# Side-chain swaps in a minibinder against a Spodoptera galectin

The target is a galectin from Spodoptera, or possibly one domain of it. Galectins are a family of carbohydrate-binding proteins.

Target sequence: MTTVDTPVVPYTGIIPGGMYPGRIIKVKGGISPSANRFSTNFKCGGSDDNAFHFNPRFGDQCIIRNAYIHGSWGTREASGGMPLAVGGMFEIVFHCHHDCFQVSVNGKHFCDFPHRLPYHRITHLMVDGDIMIQQITFEGPKPPLEIAKFVASTAAV

The binder is a helical miniprotein of 94 residues.

Starting binder sequence: RRRRRRRRRRVERLLQFYEFFIAMVERLLSRGDRERARELVEQFDRYLDRAARQRRRRRRRRRREEDSDDEEEEEEEIEEFARRYIRRVRRVLQ

Structure prediction before any mutation:
């Protein structure tokens, strides 16, 4: 488990050990009372690709999910309402599974986001917008090296 | 009554967020992380400016009727406390 304590926003950092099924990333903090929006982004290094853009929008009272692939945004997902409040605290948990990201907001399941890019391409976490971050944690047991090699070889098409 | 509850919520959210900010700055200062503390203070100063702009927009929407000064004054007092805290932290960090 790796912890980033009180980083300044905008934040960009390498995801220690990368992204794999079983990986859990938690972002905890506070939402400015004057907030308009913020985002968490799973970025693919060496490109402009954004595998998972998770974007609470307080003006629209929804959380937009999308991906930026080969220079364009895909189809936005906007269901589920707005479980966050300006001026409130938040904990968003991203749990990587083989087929999707499972996202919980303040302890309750919010959405599943099917992978649009291979999760192993994800190298960085970026967080930006009208929030202050108390802590980011990177956890979830890494698979033993032999299992990781097997999973990577079978994930090819 | 709905207007009063909405303003009371806003004041409570301001207090919660400012207490959160202060706790973060104090944690950084106690660890000697002066650079992050400075950066966090600058980030918070920008949020205070945005909050002030939003408060001015709310006043314009009220069409300059005579206001209840108590709740708007409370928000301004909390903001001024936060600005005084920021000035104190900046002096410590010099």
């Amino acid at each position: 488990m790796t912890t980033v304590d009180t980083p300044v926003v905008p934040y960009t950092g390498i995801i220690p050990g990368g992204m794999y099924p079983g990986r859990i990333i938690k972002v905890k903090g506070g939402i400015s009372p004057s907030a308009n929006r913020f985002s968490t982004n799973f970025k693919c290094g060496g490109s402009d690709d954004n595998a998972f853009h998770f974007n609470p929008r307080f003006g629209d009272q929804c959380i937009i999910r999308n991906a930026y692939i080969h220079g364009s945004w895909g189809t936005r997902e906007a269901s589920g309402g707005m479980p966050l409040a300006v001026g409130g605290m938040f904990e968003i948990v991203f749990h990587c599974h083989h087929d999707c990201f499972q996202v919980s907001v303040n302890g309750k399941h919010f959405c599943d986001f099917p992978h649009r890019l291979p999760y192993h391409r994800i190298t960085h976490l970026m967080v930006d917008g009208d929030i202050m971050i108390q802590q980011i944690t990177f956890e979830g047991p890494k698979p033993p090296l032999e299992i990781a090699k097997f999973v990577a070889s079978t994930a090819a098409v | 009554r709905r207007r009063r509850r909405r303003r009371r919520r806003r004041v409570e959210r301001l207090l919660q967020f400012y207490e959160f900010f202060i706790a973060m700055v104090e944690r950084l200062l106690s660890r000697g992380d002066r650079e992050r503390a400075r950066e966090l203070v600058e980030q918070f100063d920008r949020y205070l400016d945005r909050a002030a702009r939003q408060r001015r927009r709310r006043r314009r929407r009220r069409r300059r009727e005579e206001d209840s000064d108590d709740e708007e004054e409370e928000e301004e007092e909390i903001e001024e406390f936060a600005r005084r805290y920021i000035r104190r932290v900046r002096r410590v960090l010099q």

The site comprises the target's N-terminal stretch, Asp5 to Val9, and the strands and loops at Gly29 to Asn36, Val86 to Met89 and Gly129 to Gln134. The binder faces it with helices 1 and 2. All structures and binding outcomes described here are computed rather than measured.

## 1. Ala23→Ser

Ala23→Ser leaves predicted binding essentially unchanged. This helix 1 position makes no sustained contact with the target as either residue, so the added hydroxyl has no evident partner there. The starting design is retained.

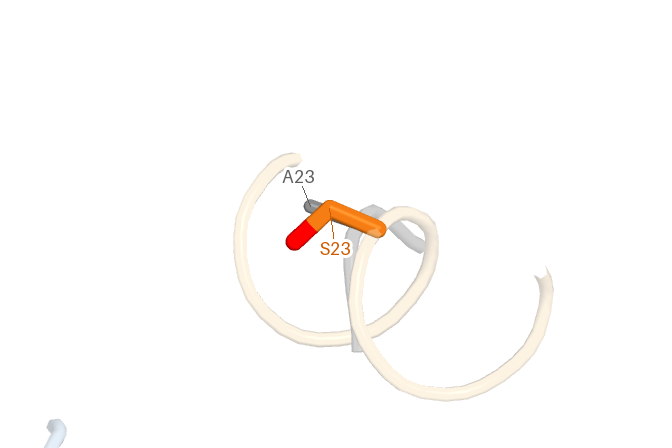
Ala23→Ser, with the old side chain gray and the new one orange; target residues, blue in the close-ups, are too distant to appear here. The close-ups each come from a single predicted structure, whose polar contacts are dashed; the text follows the consensus of the predictions, so the two can differ.

## 2. Gln16→Leu + Leu40→Phe + Phe44→Asp

Gln16→Leu + Leu40→Phe + Phe44→Asp is predicted to destabilize the complex. Beforehand, Gln16 in helix 1 rests against target Met89, while Leu40 and Phe44 in helix 2 both meet target Met132. The mutant cannot be placed reliably, so its contacts are unknown. A carboxylate beside the nonpolar methionine is a plausible liability, as is extra bulk at binder position 40, but the effects cannot be separated. The swaps are discarded.

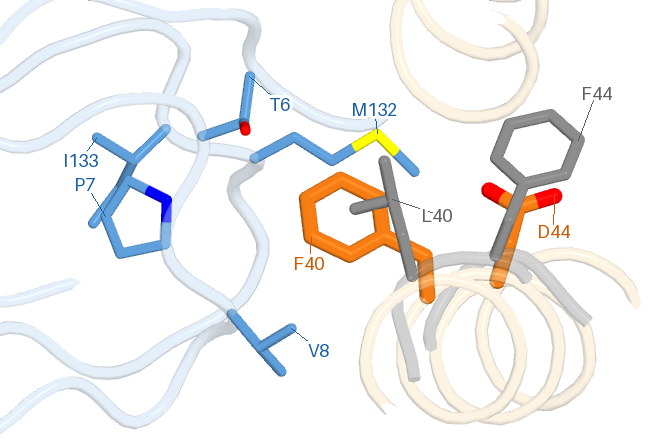
Leu40→Phe and Phe44→Asp near target Thr6, Pro7, Val8, Met132 and Ile133.

## 3. Leu40→Asn

With Leu40→Asn alone, the binder is more likely to bind, by the model. Asparagine keeps the contact that leucine makes with target Met132. A compact polar side chain may suit this spot near the target's N-terminal backbone, although the contacts themselves do not explain the gain. This mutant becomes the best design so far.

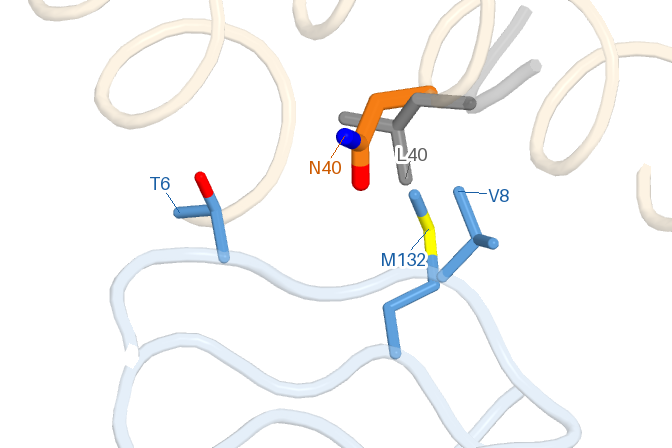
Leu40→Asn with target Thr6, Val8 and Met132.

## 4. Phe17→Arg + Asn40→Trp + Gln54→Met

Phe17→Arg + Asn40→Trp + Gln54→Met is far inferior by the score and yields no dependable binding geometry. In the best design so far, Phe17 of helix 1 covers target Gly30 to Pro33 and Met132, Asn40 adjoins the same methionine, and Gln54 of helix 2 hydrogen-bonds to the backbone of target Ser34. The mutant puts a charge in place of the ring, greatly enlarges position 40 and removes the glutamine's amide. Any of these could contribute, and none is kept.

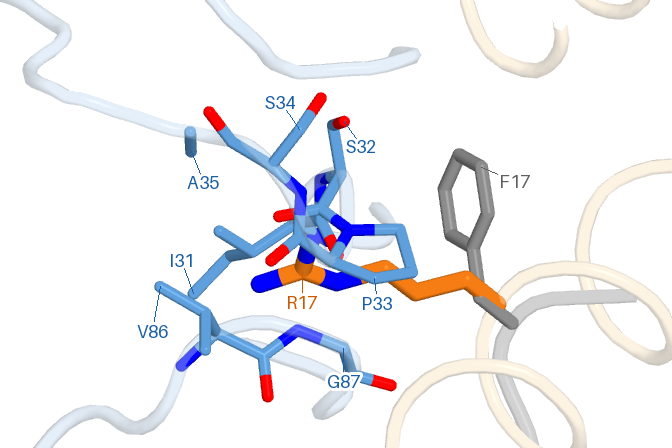
Phe17→Arg, laid onto the earlier design's pose, near target Ile31 to Ala35, Val86 and Gly87.

## 5. Phe17→Ile

Phe17→Ile is predicted to destabilize the complex severely. The model again finds no trustworthy placement, this time after a single swap that preserves nonpolar character. Hydrophobicity alone therefore seems insufficient: a flat ring can spread across target Gly30 to Pro33 and reach Met132, which the shorter, branched isoleucine probably cannot. Phe17 stays.

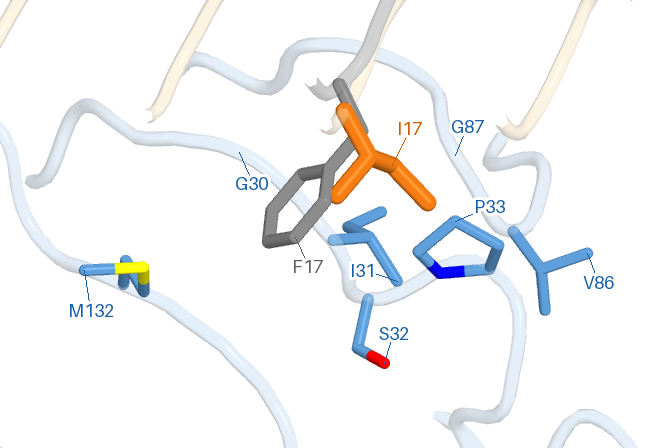
Phe17→Ile, laid onto the earlier design's pose, near target Gly30 to Pro33, Val86, Gly87 and Met132.

## 6. Leu14→Ala + Arg36→Leu + Ala51→Asp

Leu14→Ala + Arg36→Leu + Ala51→Asp is superior by the score. In helix 1, Ala14 gives up most of leucine's contact with target Pro33. In helix 2, Leu36 still leans on target Thr6 but lacks arginine's hydrogen bond to the backbone of target Asp5. Where Ala51 only grazes target Ser34, Asp51 hydrogen-bonds to both its backbone and its side chain.

Binder Asn40 also gains a hydrogen bond to the backbone of target Thr6, while binder Glu39 loosens from target Val8. The new polar bonds may outweigh the losses, though no single swap can be credited. All three are carried forward.

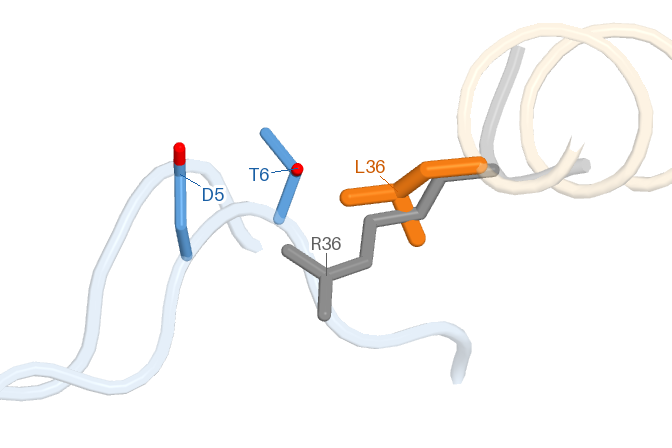
Arg36→Leu beside target Asp5 and Thr6.

## 7. Gln43→Lys + Arg50→Ala + Glu75→Arg

The model rates Gln43→Lys + Arg50→Ala + Glu75→Arg much less likely to bind. Gln43 in helix 2 touches target Met132 and hydrogen-bonds to the backbone of Ile131, whereas Lys43 turns to target Val9 and bonds to its backbone. Ala50 forfeits arginine's salt bridge with target Asp130 and most of its contact with Ser34. Arg75, in helix 3, merely brushes target Pro33.

Binder Leu36 also leaves target Thr6, and binder Asp51 loses its bond to the side chain of target Ser34. The missing salt bridge is a reasonable suspect, but it is not tested alone. The mutant is set aside.

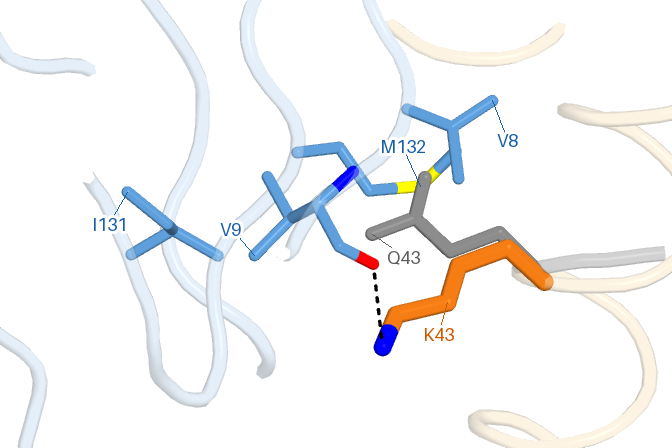
Gln43→Lys among target Val8, Val9, Ile131 and Met132.

## 8. Tyr47→Arg

Tyr47→Arg is inferior by the score. Tyr47 in helix 2 lies against target Ser32 and Asp130 to Met132, and hydrogen-bonds to the backbone of Gly129 and Ile131. Arginine preserves those bonds but loses the close packing with target Ser32 and Ile131, and binder Arg50 slips off target Ser34. The backbone bonds are apparently not enough, and a flexible, charged side chain may fill this space poorly. The swap is not adopted.

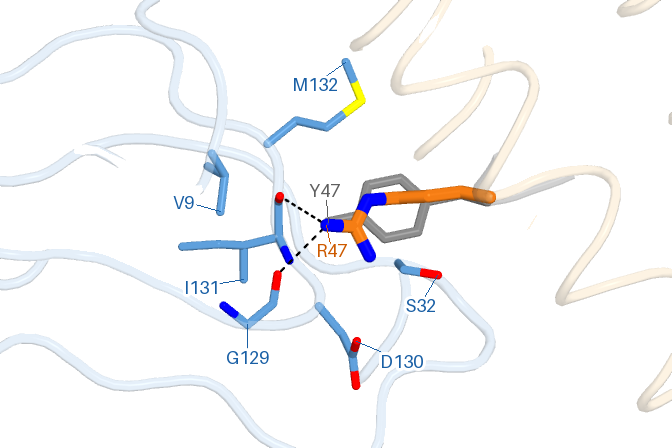
Tyr47→Arg with target Val9, Ser32 and Gly129 to Met132.

## 9. Gln16→Ile + Phe21→Leu + Tyr47→Lys

For Gln16→Ile + Phe21→Leu + Tyr47→Lys, the prediction is a strongly destabilized complex. By this stage Gln16 only skims target Gly87 and Gly88, but Phe21 in helix 1 and Tyr47 both bear on target Met132. The mutant's position is too uncertain to assign contacts. Removing both rings and placing a charge near the methionine could account for the decline, though individual contributions are unresolved. The best design so far stands.

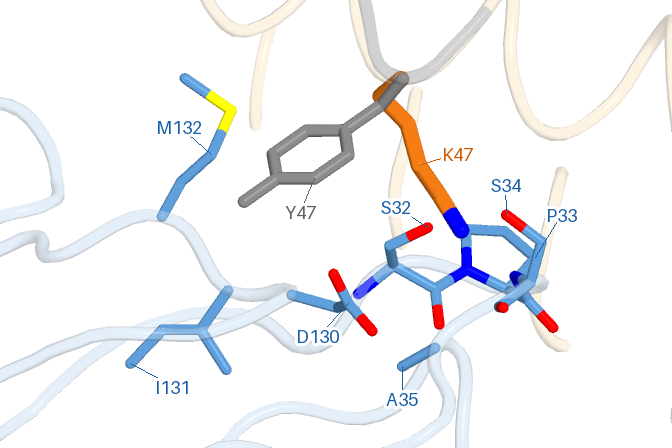
Tyr47→Lys, laid onto the earlier design's pose, near target Ser32 to Ala35 and Asp130 to Met132.

## 10. Phe20→Thr + Tyr47→Leu + Arg50→Ala

Phe20→Thr + Tyr47→Leu + Arg50→Ala makes binding less likely, by the model. Phe20 in helix 1 spans target Gly29, Gly30, Met89, Met132 and Gln134, of which threonine reaches only Met89 and Gln134. Leu47 retains just the contact with target Met132, and Ala50 again lacks the salt bridge to target Asp130. Helix 1 picks up other contacts, but binder Leu36 and Asn40 lose their packing against target Thr6 and Met132, respectively. Thinner coverage of the site probably explains the result, and the swaps are dropped.

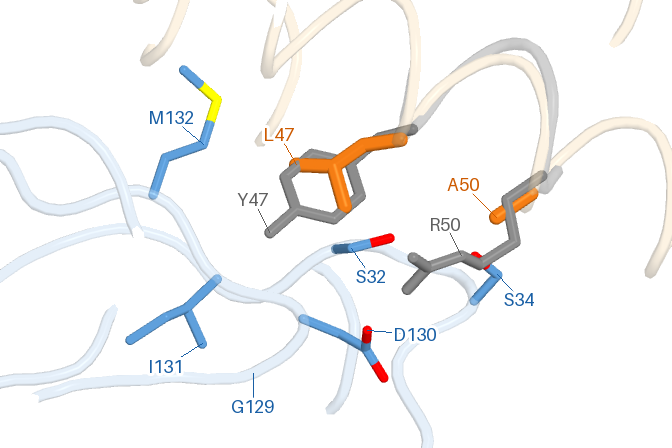
Tyr47→Leu and Arg50→Ala near target Ser32, Ser34 and Gly129 to Met132.

## 11. Glu39→Gln + Gln43→Lys + Tyr47→Leu

Glu39→Gln + Gln43→Lys + Tyr47→Leu, all in helix 2, is predicted to stabilize the complex. Gln39 settles against target Val8, which glutamate scarcely reaches. Lys43 exchanges glutamine's contacts with target Ile131 and Met132 for packing against Val9 and a hydrogen bond to the Gly129 backbone. Leu47 cannot form tyrosine's hydrogen bonds but stays against target Ser32, Asp130 and Met132.

Lysine thus takes over a backbone partner of tyrosine, perhaps using room that the smaller leucine frees. Lys43 and Leu47 each appear earlier in poorer mutants, but separately and without Arg50, so their value may depend on context. This mutant is now the best design so far.

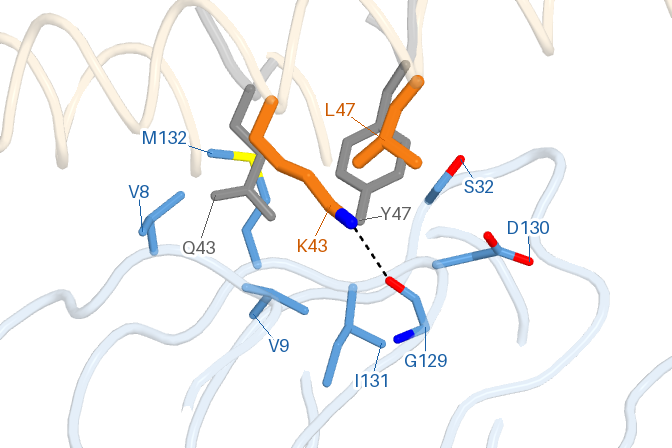
Tyr47→Leu and Gln43→Lys with target Val8, Val9, Ser32 and Gly129 to Met132.

## 12. Phe20→Thr

On its own, Phe20→Thr is predicted to destabilize the complex. As in mutant 10, threonine keeps target Met89 and Gln134 but loses Gly29, Gly30 and Met132. Binder Met24 gains a contact with target Gln134, apparently without compensating. Glycines leave the strand backbone exposed, and a broad ring probably covers it better than a short polar side chain. Phe20 is retained.

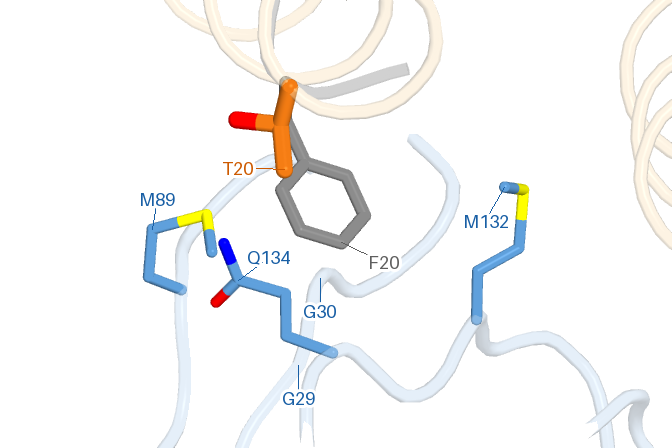
Phe20→Thr over target Gly29, Gly30, Met89, Met132 and Gln134.

## 13. Lys43→Arg + Phe44→Leu + Glu76→Ala

By the score, Lys43→Arg + Phe44→Leu + Glu76→Ala is inferior. Arg43 reproduces lysine's contacts with target Val9 and Gly129 and adds Met132, but Leu44 hardly reaches that methionine, unlike phenylalanine. Position 76 in helix 3 stays clear of the target. Binder Leu47 pulls away from target Ser32 and Met132, and binder Gln54 from target Ser34. Looser packing along helix 2 may outweigh new contacts from binder Arg13 and Ala14, though the responsible swap is uncertain. None is carried forward.

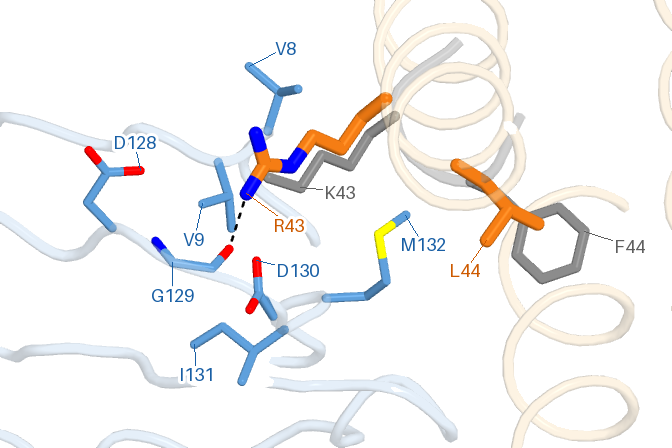
Lys43→Arg and Phe44→Leu near target Val8, Val9 and Asp128 to Met132.

## 14. Val41→Ala

With Val41→Ala, the binder is less likely to bind, by the model. Neither side chain at this helix 2 position engages the target, so interface contacts offer no explanation. Valine may support packing between the binder's own helices, and it remains in place.

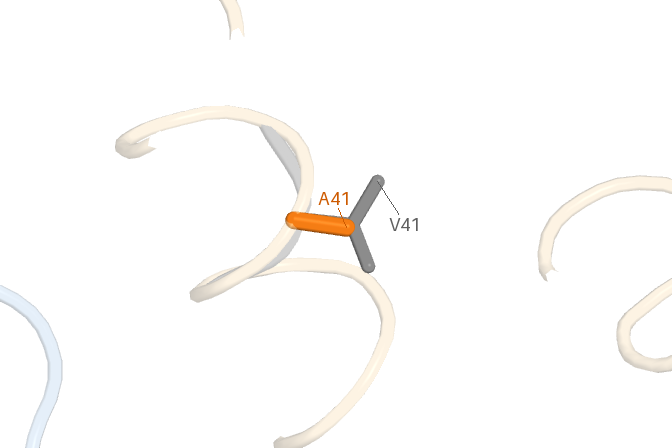
Val41→Ala, with no target residue near enough to be drawn.

## 15. Leu29→Ile + Gln39→Arg + Arg56→Glu

Leu29→Ile + Gln39→Arg + Arg56→Glu is about equal by the score. Binder positions 29 and 56, in helices 1 and 2, have no lasting target contacts before or after. Arg39 lies against target Val8 as glutamine does, perhaps because both offer a run of methylene groups. Added contacts with target Pro33 and Asp130 bring no clear benefit, and the swaps are not kept.

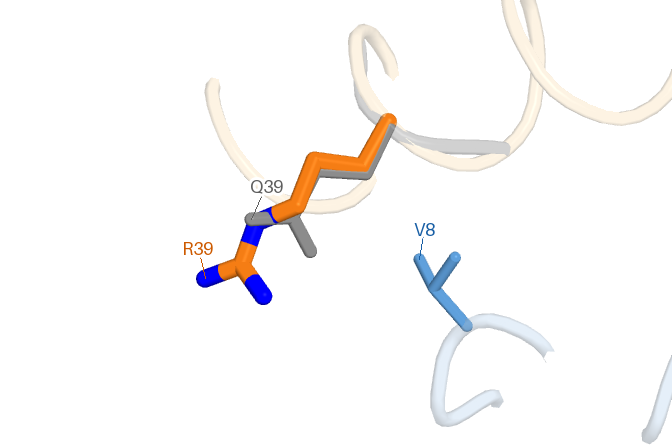
Gln39→Arg beside target Val8.

## Final design and target preferences

The best design overall is mutant 11, which carries Leu14→Ala + Arg36→Leu + Glu39→Gln + Leu40→Asn + Gln43→Lys + Tyr47→Leu + Ala51→Asp. It is far superior to the start by the score, and its interface is predicted with confidence.

Final binder sequence: RRRRRRRRRRVERALQFYEFFIAMVERLLSRGDRELARQNVEKFDRLLDRDARQRRRRRRRRRREEDSDDEEEEEEEIEEFARRYIRRVRRVLQ

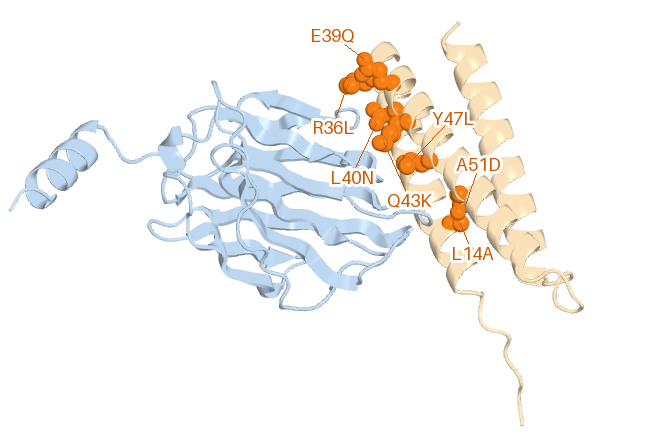
The whole final complex, with the target pale blue, the binder pale orange and side chains that differ from the start as orange spheres.

The predictions favor a nonpolar core around target Met132 and the strand at Gly29 and Gly30. Single swaps support aromatic rings at binder positions 17 and 20. Phe21 and Phe44 also meet the methionine, but the evidence for keeping them comes from combined swaps. Asparagine is preferred to leucine at binder position 40, and Leu47 does well alongside Lys43 and Gln39.

Around this core, the modelled interface uses polar partners. Binder Arg27 and Arg31 pair with target Asp5, and binder Arg50 with target Asp130. Binder Asn40 and Lys43 bond to the backbone of target Thr6 and Gly129, respectively, while binder Asp51 and Gln54 flank target Ser34.

The predictions disfavor shrinking Phe17 or Phe20, placing arginine at binder position 47, and trimming Val41 despite its lack of target contact. Bulky rings at binder position 40, lysine at 47 and loss of Arg50 occur only in poorer combined mutants, so they are best avoided provisionally.